Biochemist: The target is the bacterial phosphohistidine phosphatase SixA: MKITLLRHGEAVEMSEWKGTDSDRPLTEKGREKMEEISKSISRLGWKFDLVFSSPYQRAKATAEIVAGELNIAEPIRVSEAMSCEGDMMDIVKELKELDSNFERILMVGHEPHLSSLISFLITGETSYSFEMKKGGLCRLELDSLSEEGRCARLLALIPPKVL

The starting design is a 91-residue minibinder: SKAKKLVKEAVEKVKKEHKDIKTEKDLKKFFEAAGIELHDELKGKASNEEKEKVVDELMKQFKKYADKKGIKLSDKKLKKIGFKFQSILMD

Computed backbone of the complex, before any changes:
């Protein structure tokens, strides 16, 4: 199984947003940048069987942009575990329950939860620092999924500015 | 401490907009607003370590206010609230 983690694009500033935070949208610049990043993902030859997203609009919009560019037919799965309030172990459980046909997974989420998940899957601890910028990517390979972590190899950690 | 001073100032800044706190939802909105003030103050200026100390103090004050208002929160809910404050500070 290959898991690719993506931090959502640039969103409207929290201080400028009057609505509920989960509804806070991408900026126009953030959408345009995610369109560029999606084309770079396509040029890398990366393909996905399934897309998970946080329920937050900025993550869903990011997932929709990537899925659209890559022509992913499987509907985006919205997971509460991917939210900024989500429990990392619920992510592990959801991945363990997947049909074996889903081998290439894209997951769109937030900091610091994504970097904590990366640390856990590689080392079994959540304390190691893995920097994920908005629009940044991390690719992991897992032979088997373990609830204790320490079950993944780091294949790539890519800041958006090199995409 | 520096974190304690920053959190106190942020809480005081947003206090006038959150005067009628009766529920968990009210208290969350109050402290999330304080978190946003802290994010604006600290972005581009503070290390992740400094931000974590601020989150710890924000959680401490949140629990203190919850106790004063008779608002009871499970450990699971407190954990989720802590994750939200971390996400705000790292936005």
């Amino acid at each position: 199984m290959k898991i690719t983690l993506l931090r959502h694009g640039e969103a409207v500033e929290m201080s400028e947003w009057k609505g509920t935070d989960s509804d806070r949208p991408l900026t126009e610049k953030g959408r345009e940048k995610m369109e560029e990043i999606s084309k770079s993902i396509s040029r890398l030859g990366w393909k996905f069987d399934l897309v998970f997203s946080s329920p937050y609009q900025r993550a869903k919009a990011t997932a929709e942009i990537v899925a659209g560019e890559l022509n992913i037919a499987e509907p985006i799965r919205v997971s509460e575990a991917m939210s900024c309030e989500g429990d990392m172990m619920d992510i592990v459980k959801e991945l363990k329950e997947l049909d074996s046909n889903f081998e290439r997974i894209l997951m769109v989420g937030h900091e610091p939860h994504l970097s904590s998940l990366i640390s856990f899957l590689i080392t079994g601890e959540t304390s190691y620092s893995f920097e994920m910028k908005k629009g940044g990517l991390c690719r992991l390979e897992l032979d088997s999924l373990s609830e204790e972590g320490r079950c993944a190899r780091l294949l790539a950690l890519i800041p958006p500015k090199v995409l | 401490s520096k974190a304690k001073k920053l959190v106190k100032e942020a809480v005081e800044k947003v206090k006038k907009e959150h005067k009628d706190i009766k529920t968990e939802k009210d208290l969350k909105k109050f402290f999330e607003a304080a978190g946003i003030e802290l994010h604006d103050e600290l972005k581009g200026k503070a290390s992740n370590e400094e931000k974590e100390k601020v989150v710890d103090e924000l959680m401490k004050q949140f629990k203190k206010y919850a106790d004063k208002k008779g608002i009871k929160l499970s450990d699971k809910k407190l954990k989720k609230i802590g994750f939200k404050f971390q996400s705000i500070l790292m936005d």

How does it sit?

Structural biologist: Mainly on its second and fourth helices. Binder Ile36, His39 and Ile88 gather around target Met14, while Lys43, Lys84 and Asp91 form salt bridges with target Glu13, Asp21 and Arg24, respectively. Every structure and outcome here is computed, not measured.

Biochemist: What about isoleucine in place of Ser87 and tryptophan in place of Asp91?

Structural biologist: Ser87 touches target Cys84, and Asp91 rests on Met14 beside its salt bridge. The pair is predicted to be very harmful, leaving no reliable pose. Lost charge pairing or added bulk could be responsible.

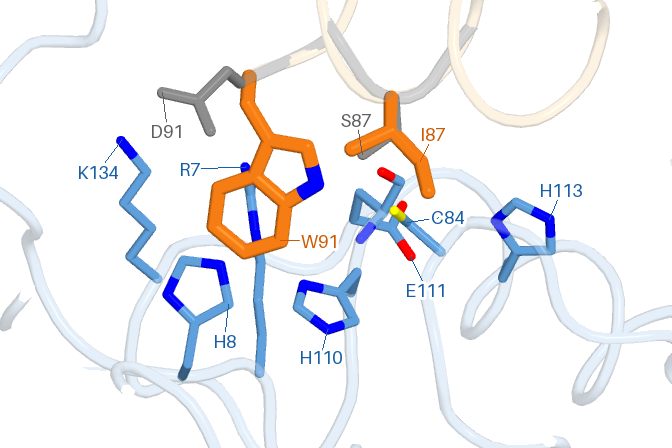
Trp91 and Ile87, overlaid on the parent's pose near target Arg7 and Cys84, with old side chains gray, new ones orange and target residues blue. Each close-up shows one of several predicted models, with close polar atoms joined by dashes; the text goes by what most predictions agree on, which may be fewer bonds.

Biochemist: And tryptophan in place of His39, which lies against target Met14?

Structural biologist: That is predicted to be harmless, but no improvement, so the parent stays. The larger ring reaches target Glu13 and Ser15 too, while binder Ile36 loses Ser15, perhaps an even trade.

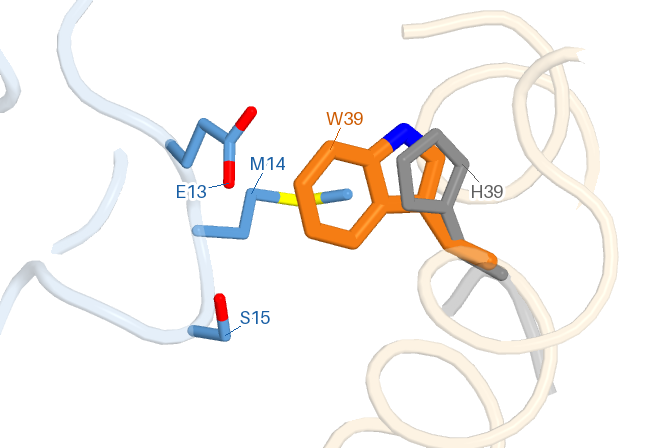
Trp39 with target Glu13, Met14 and Ser15.

Biochemist: Glutamate in place of Lys28, with leucine in place of Ile36?

Structural biologist: Lys28 grazes target Glu85, and Ile36 covers Met14 and Ser15. Together the mutations are predicted to be severely harmful, and the pose becomes uncertain. Repulsion from Glu85 or a poorly fitting leucine might explain it.

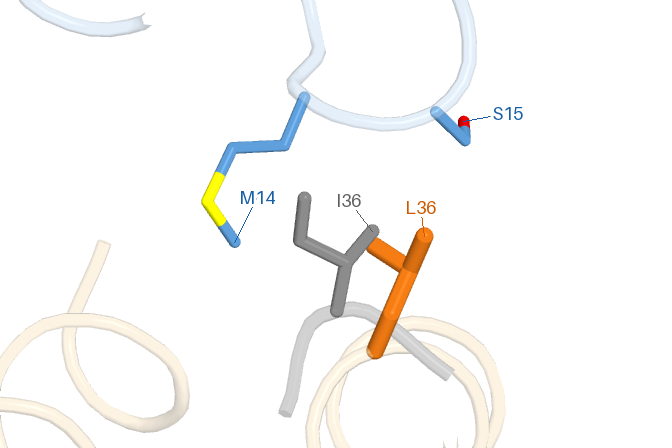
Leu36 with target Met14 and Ser15.

Biochemist: Suppose we have valine in place of Ile88 and asparagine in place of Asp91?

Structural biologist: Both old residues touch target Met14, and Asp91 pairs with Arg24. This mutant is predicted to be very harmful, with no dependable pose. Asparagine keeps aspartate's size without its charge, so I suspect the salt bridge, though valine may contribute.

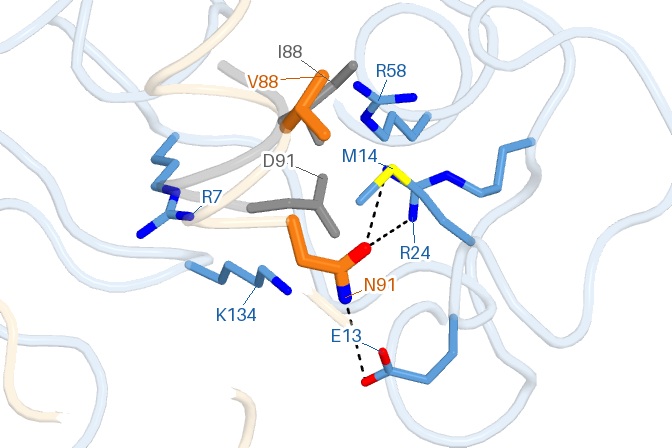
Asn91 and Val88 with target Met14 and Arg24.

Biochemist: How about tyrosine in place of Phe83 and aspartate in place of Lys84?

Structural biologist: Both lean on target Glu85. Lys84 also pairs with Asp21 and hydrogen-bonds to Tyr56, despite nearby Arg58. The combination is predicted to be strongly harmful. Tyr83 finds no lasting contact, and Asp84 gives up those bonds and sits near Glu85. Charge reversal probably suits this acidic patch poorly.

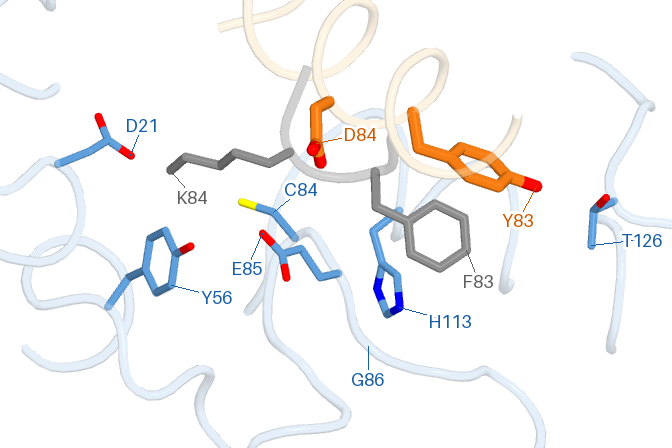
Tyr83 and Asp84 with target Asp21, Tyr56 and Glu85.

Biochemist: Tyrosine in place of Lys80, which only brushes target Glu85?

Structural biologist: It is predicted to be very harmful. Tyrosine brushes Glu85 too, so the contacts don't explain it. Losing a positive charge near an acidic surface may matter.

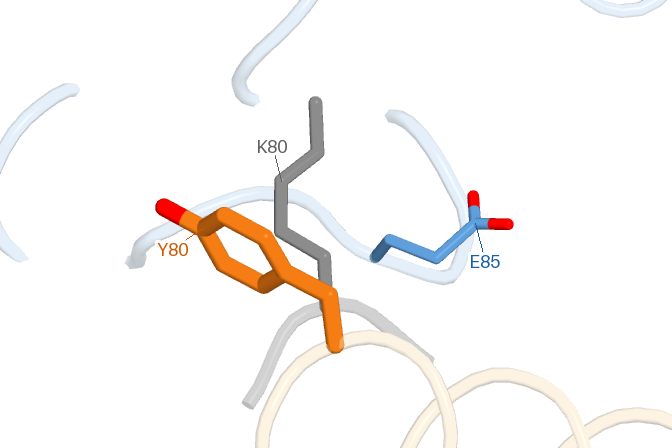
Tyr80 with target Glu85.

Biochemist: What does asparagine in place of Phe83 do?

Structural biologist: Phe83 simply rests against target Glu85. The mutation is predicted to be helpful, and this mutant becomes the parent. Asparagine keeps that contact and hydrogen-bonds to the backbone of target Glu85 and Gly86. A small amide apparently suits this loop better than a ring.

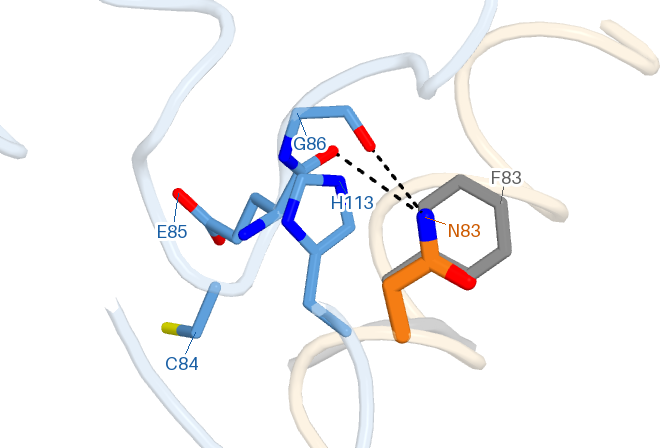
Asn83 with target Glu85 and Gly86.

Biochemist: Glutamate in place of Ile36, together with valine in place of Ile88?

Structural biologist: Both isoleucines contact target Met14, and Ile36 also meets Ser15. The pair is predicted to be harmful. Val88 still packs against Met14, but Glu36 hardly reaches it. A charged group is probably a poor partner for methionine, although neither mutation is isolated.

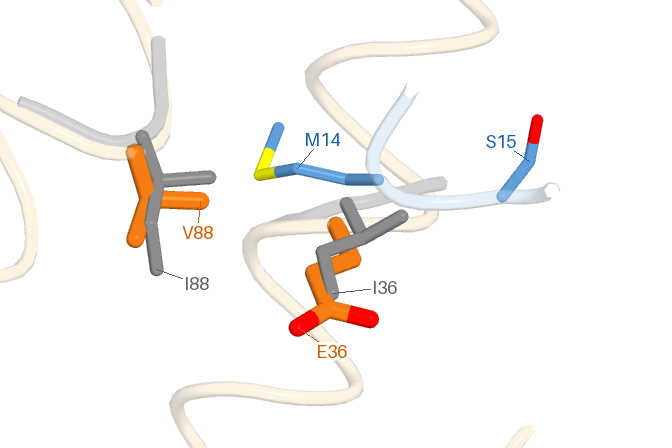
Glu36 and Val88 with target Met14 and Ser15.

Biochemist: And tyrosine in place of Asn48, with valine in place of Ser87?

Structural biologist: Asn48, on the third helix, has no regular partner, and Ser87 touches target Cys84. This mutant is predicted to be helpful, and both mutations enter the parent. Tyr48 lies against target Tyr128, while Val87 contacts Cys84, His110 and His113. Binder Asn83 and Lys84 also gain backbone hydrogen bonds. Either new patch of nonpolar packing could account for the gain.

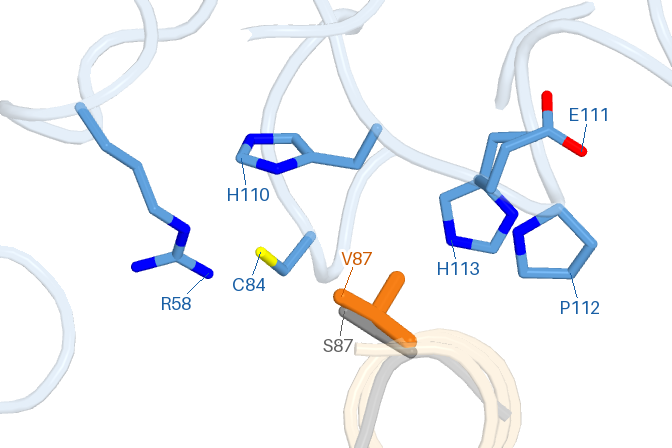
Val87 with target Cys84, His110 and His113.

Biochemist: What about methionine in place of Glu52 and arginine in place of Lys80?

Structural biologist: In this parent, Glu52 hydrogen-bonds to target Tyr128 and Lys80 lies along Glu85. The two together are predicted to be helpful, so both carry forward. Met52 makes no persistent contact, whereas Arg80 keeps Glu85 and adds a salt bridge to the target's Glu80. Arginine's reach is the likelier reason, though methionine could act indirectly.

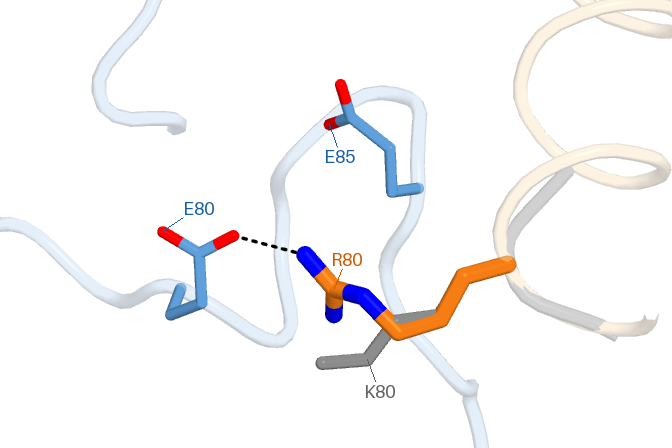
Binder Arg80 with target Glu80 and Glu85.

Biochemist: Phenylalanine in place of Lys84, plus lysine in place of Gln86?

Structural biologist: Lys84 holds target Asp21 and Tyr56, and Gln86 sits on Pro112. The mutant is predicted to be harmful. Lys86 keeps Pro112, and Phe84 packs against target Cys84 and Glu85, with a backbone hydrogen bond to Cys84. That seemingly cannot replace the lysine's salt bridge and side-chain hydrogen bond.

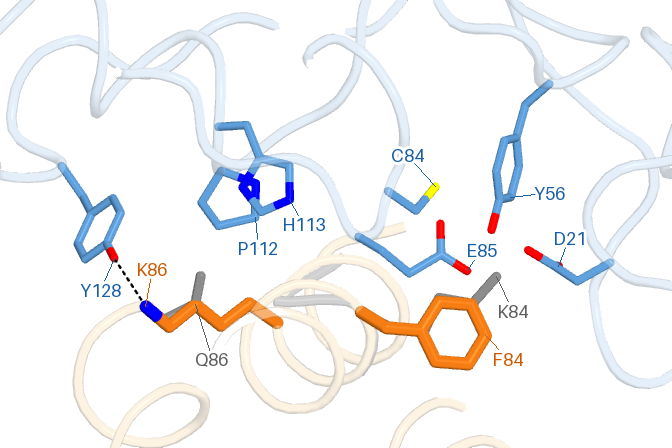
Phe84 and Lys86 with target Asp21, Tyr56, Cys84 and Pro112.

Biochemist: Tyrosine in place of Glu32 and valine in place of Ile36?

Structural biologist: Glu32 has no stable target contact, while Ile36 covers target Met14 and Ser15. These are predicted to be harmless, without displacing the parent. Tyr32 also stays clear, and Val36 keeps both contacts, perhaps because it branches like isoleucine. Binder Lys79 loses a salt bridge to target Asp87 at little apparent cost.

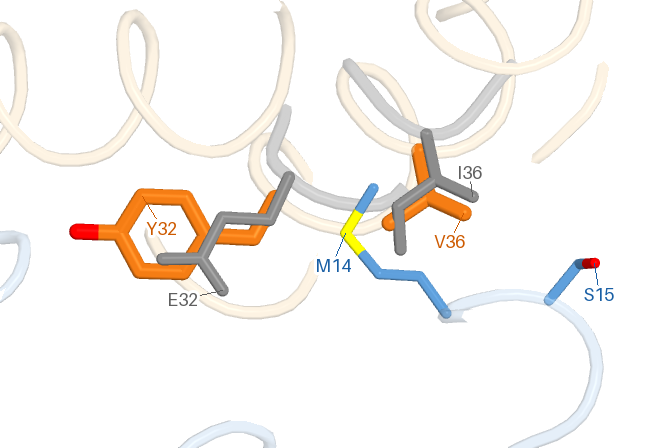
Val36 and Tyr32 with target Met14 and Ser15.

Biochemist: How does arginine in place of Lys43 fare with threonine in place of Ile88?

Structural biologist: Lys43 pairs with target Glu13, and Ile88 touches Met14. The pair is predicted to be neutral, and the parent is kept. Both contacts survive, presumably because arginine preserves the charge and threonine the branched shape.

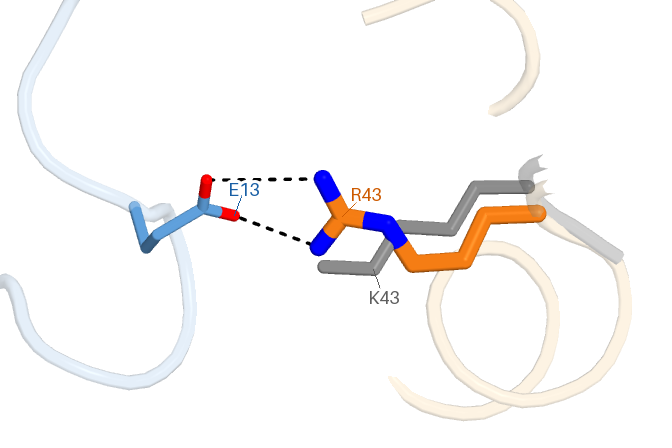
Arg43 with target Glu13.

Biochemist: Valine in place of Met52, with tyrosine in place of Asp91?

Structural biologist: Met52 is off the target, but Asp91 touches target Met14 and now pairs with both Arg24 and Lys134. This is predicted to be severely harmful, with no trustworthy pose. Every mutant lacking Asp91 fares similarly, suggesting its charge matters, though each carries a second mutation.

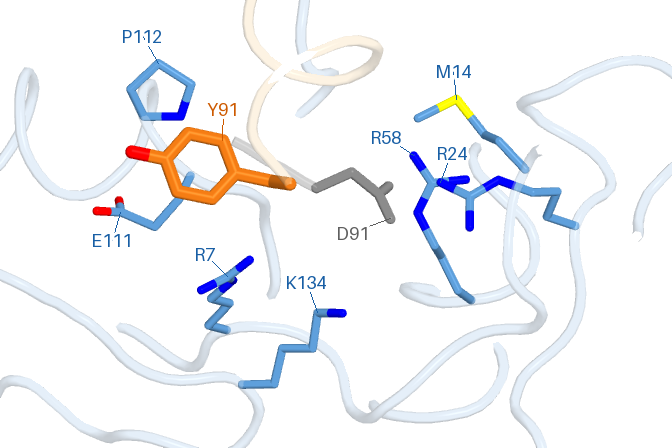
Tyr91 with target Met14, Arg24 and Lys134.

Biochemist: And lysine in place of Arg80, with methionine in place of Lys84?

Structural biologist: The old residues form salt bridges with target Glu80 and Asp21, respectively, and both touch Glu85. The combination is predicted to be very harmful. Neither replacement keeps a steady contact, and binder Asn83 loses its hydrogen bonds to the target loop. Earlier parents manage with Lys80, so losing Lys84 is probably the greater cost.

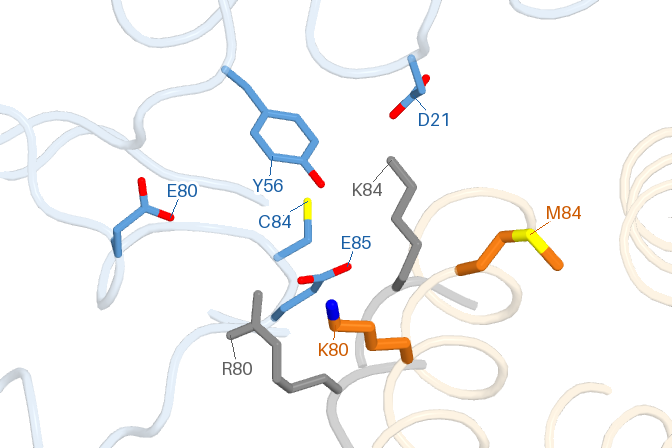
Lys80 and Met84 with target Asp21, Tyr56, Glu80 and Glu85.

Biochemist: Which design comes out best?

Structural biologist: The parent carrying Tyr48, Met52, Arg80, Asn83 and Val87. It is predicted to be far better than the start, with a confidently modelled interface: SKAKKLVKEAVEKVKKEHKDIKTEKDLKKFFEAAGIELHDELKGKASYEEKMKVVDELMKQFKKYADKKGIKLSDKKLKRIGNKFQVILMD

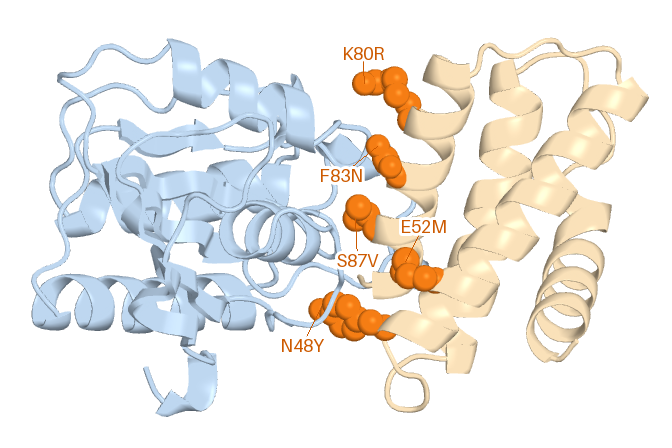
The final complex, with the target pale blue, the binder pale orange and side chains that differ from the start as orange spheres.

Biochemist: So what does this target want from a binder?

Structural biologist: The predictions favor a fourth helix that matches the target's charges: Arg80 facing target Glu80, Lys84 facing Asp21 and Tyr56, and Asp91 facing Arg24 and Lys134. They favor a small amide at binder position 83 for the backbone of target Glu85 and Gly86. For packing, they favor Val87 against target Cys84, His110 and His113, together with Tyr48 against Tyr128.

Around target Met14, they accept isoleucine or valine at binder position 36, isoleucine or threonine at 88, and histidine or tryptophan at 39. Either lysine or arginine at 43 serves target Glu13.

They disfavor tyrosine at 80 and, with less certainty because the mutations come paired, replacing Lys84 or Asp91, or putting glutamate or leucine at 36.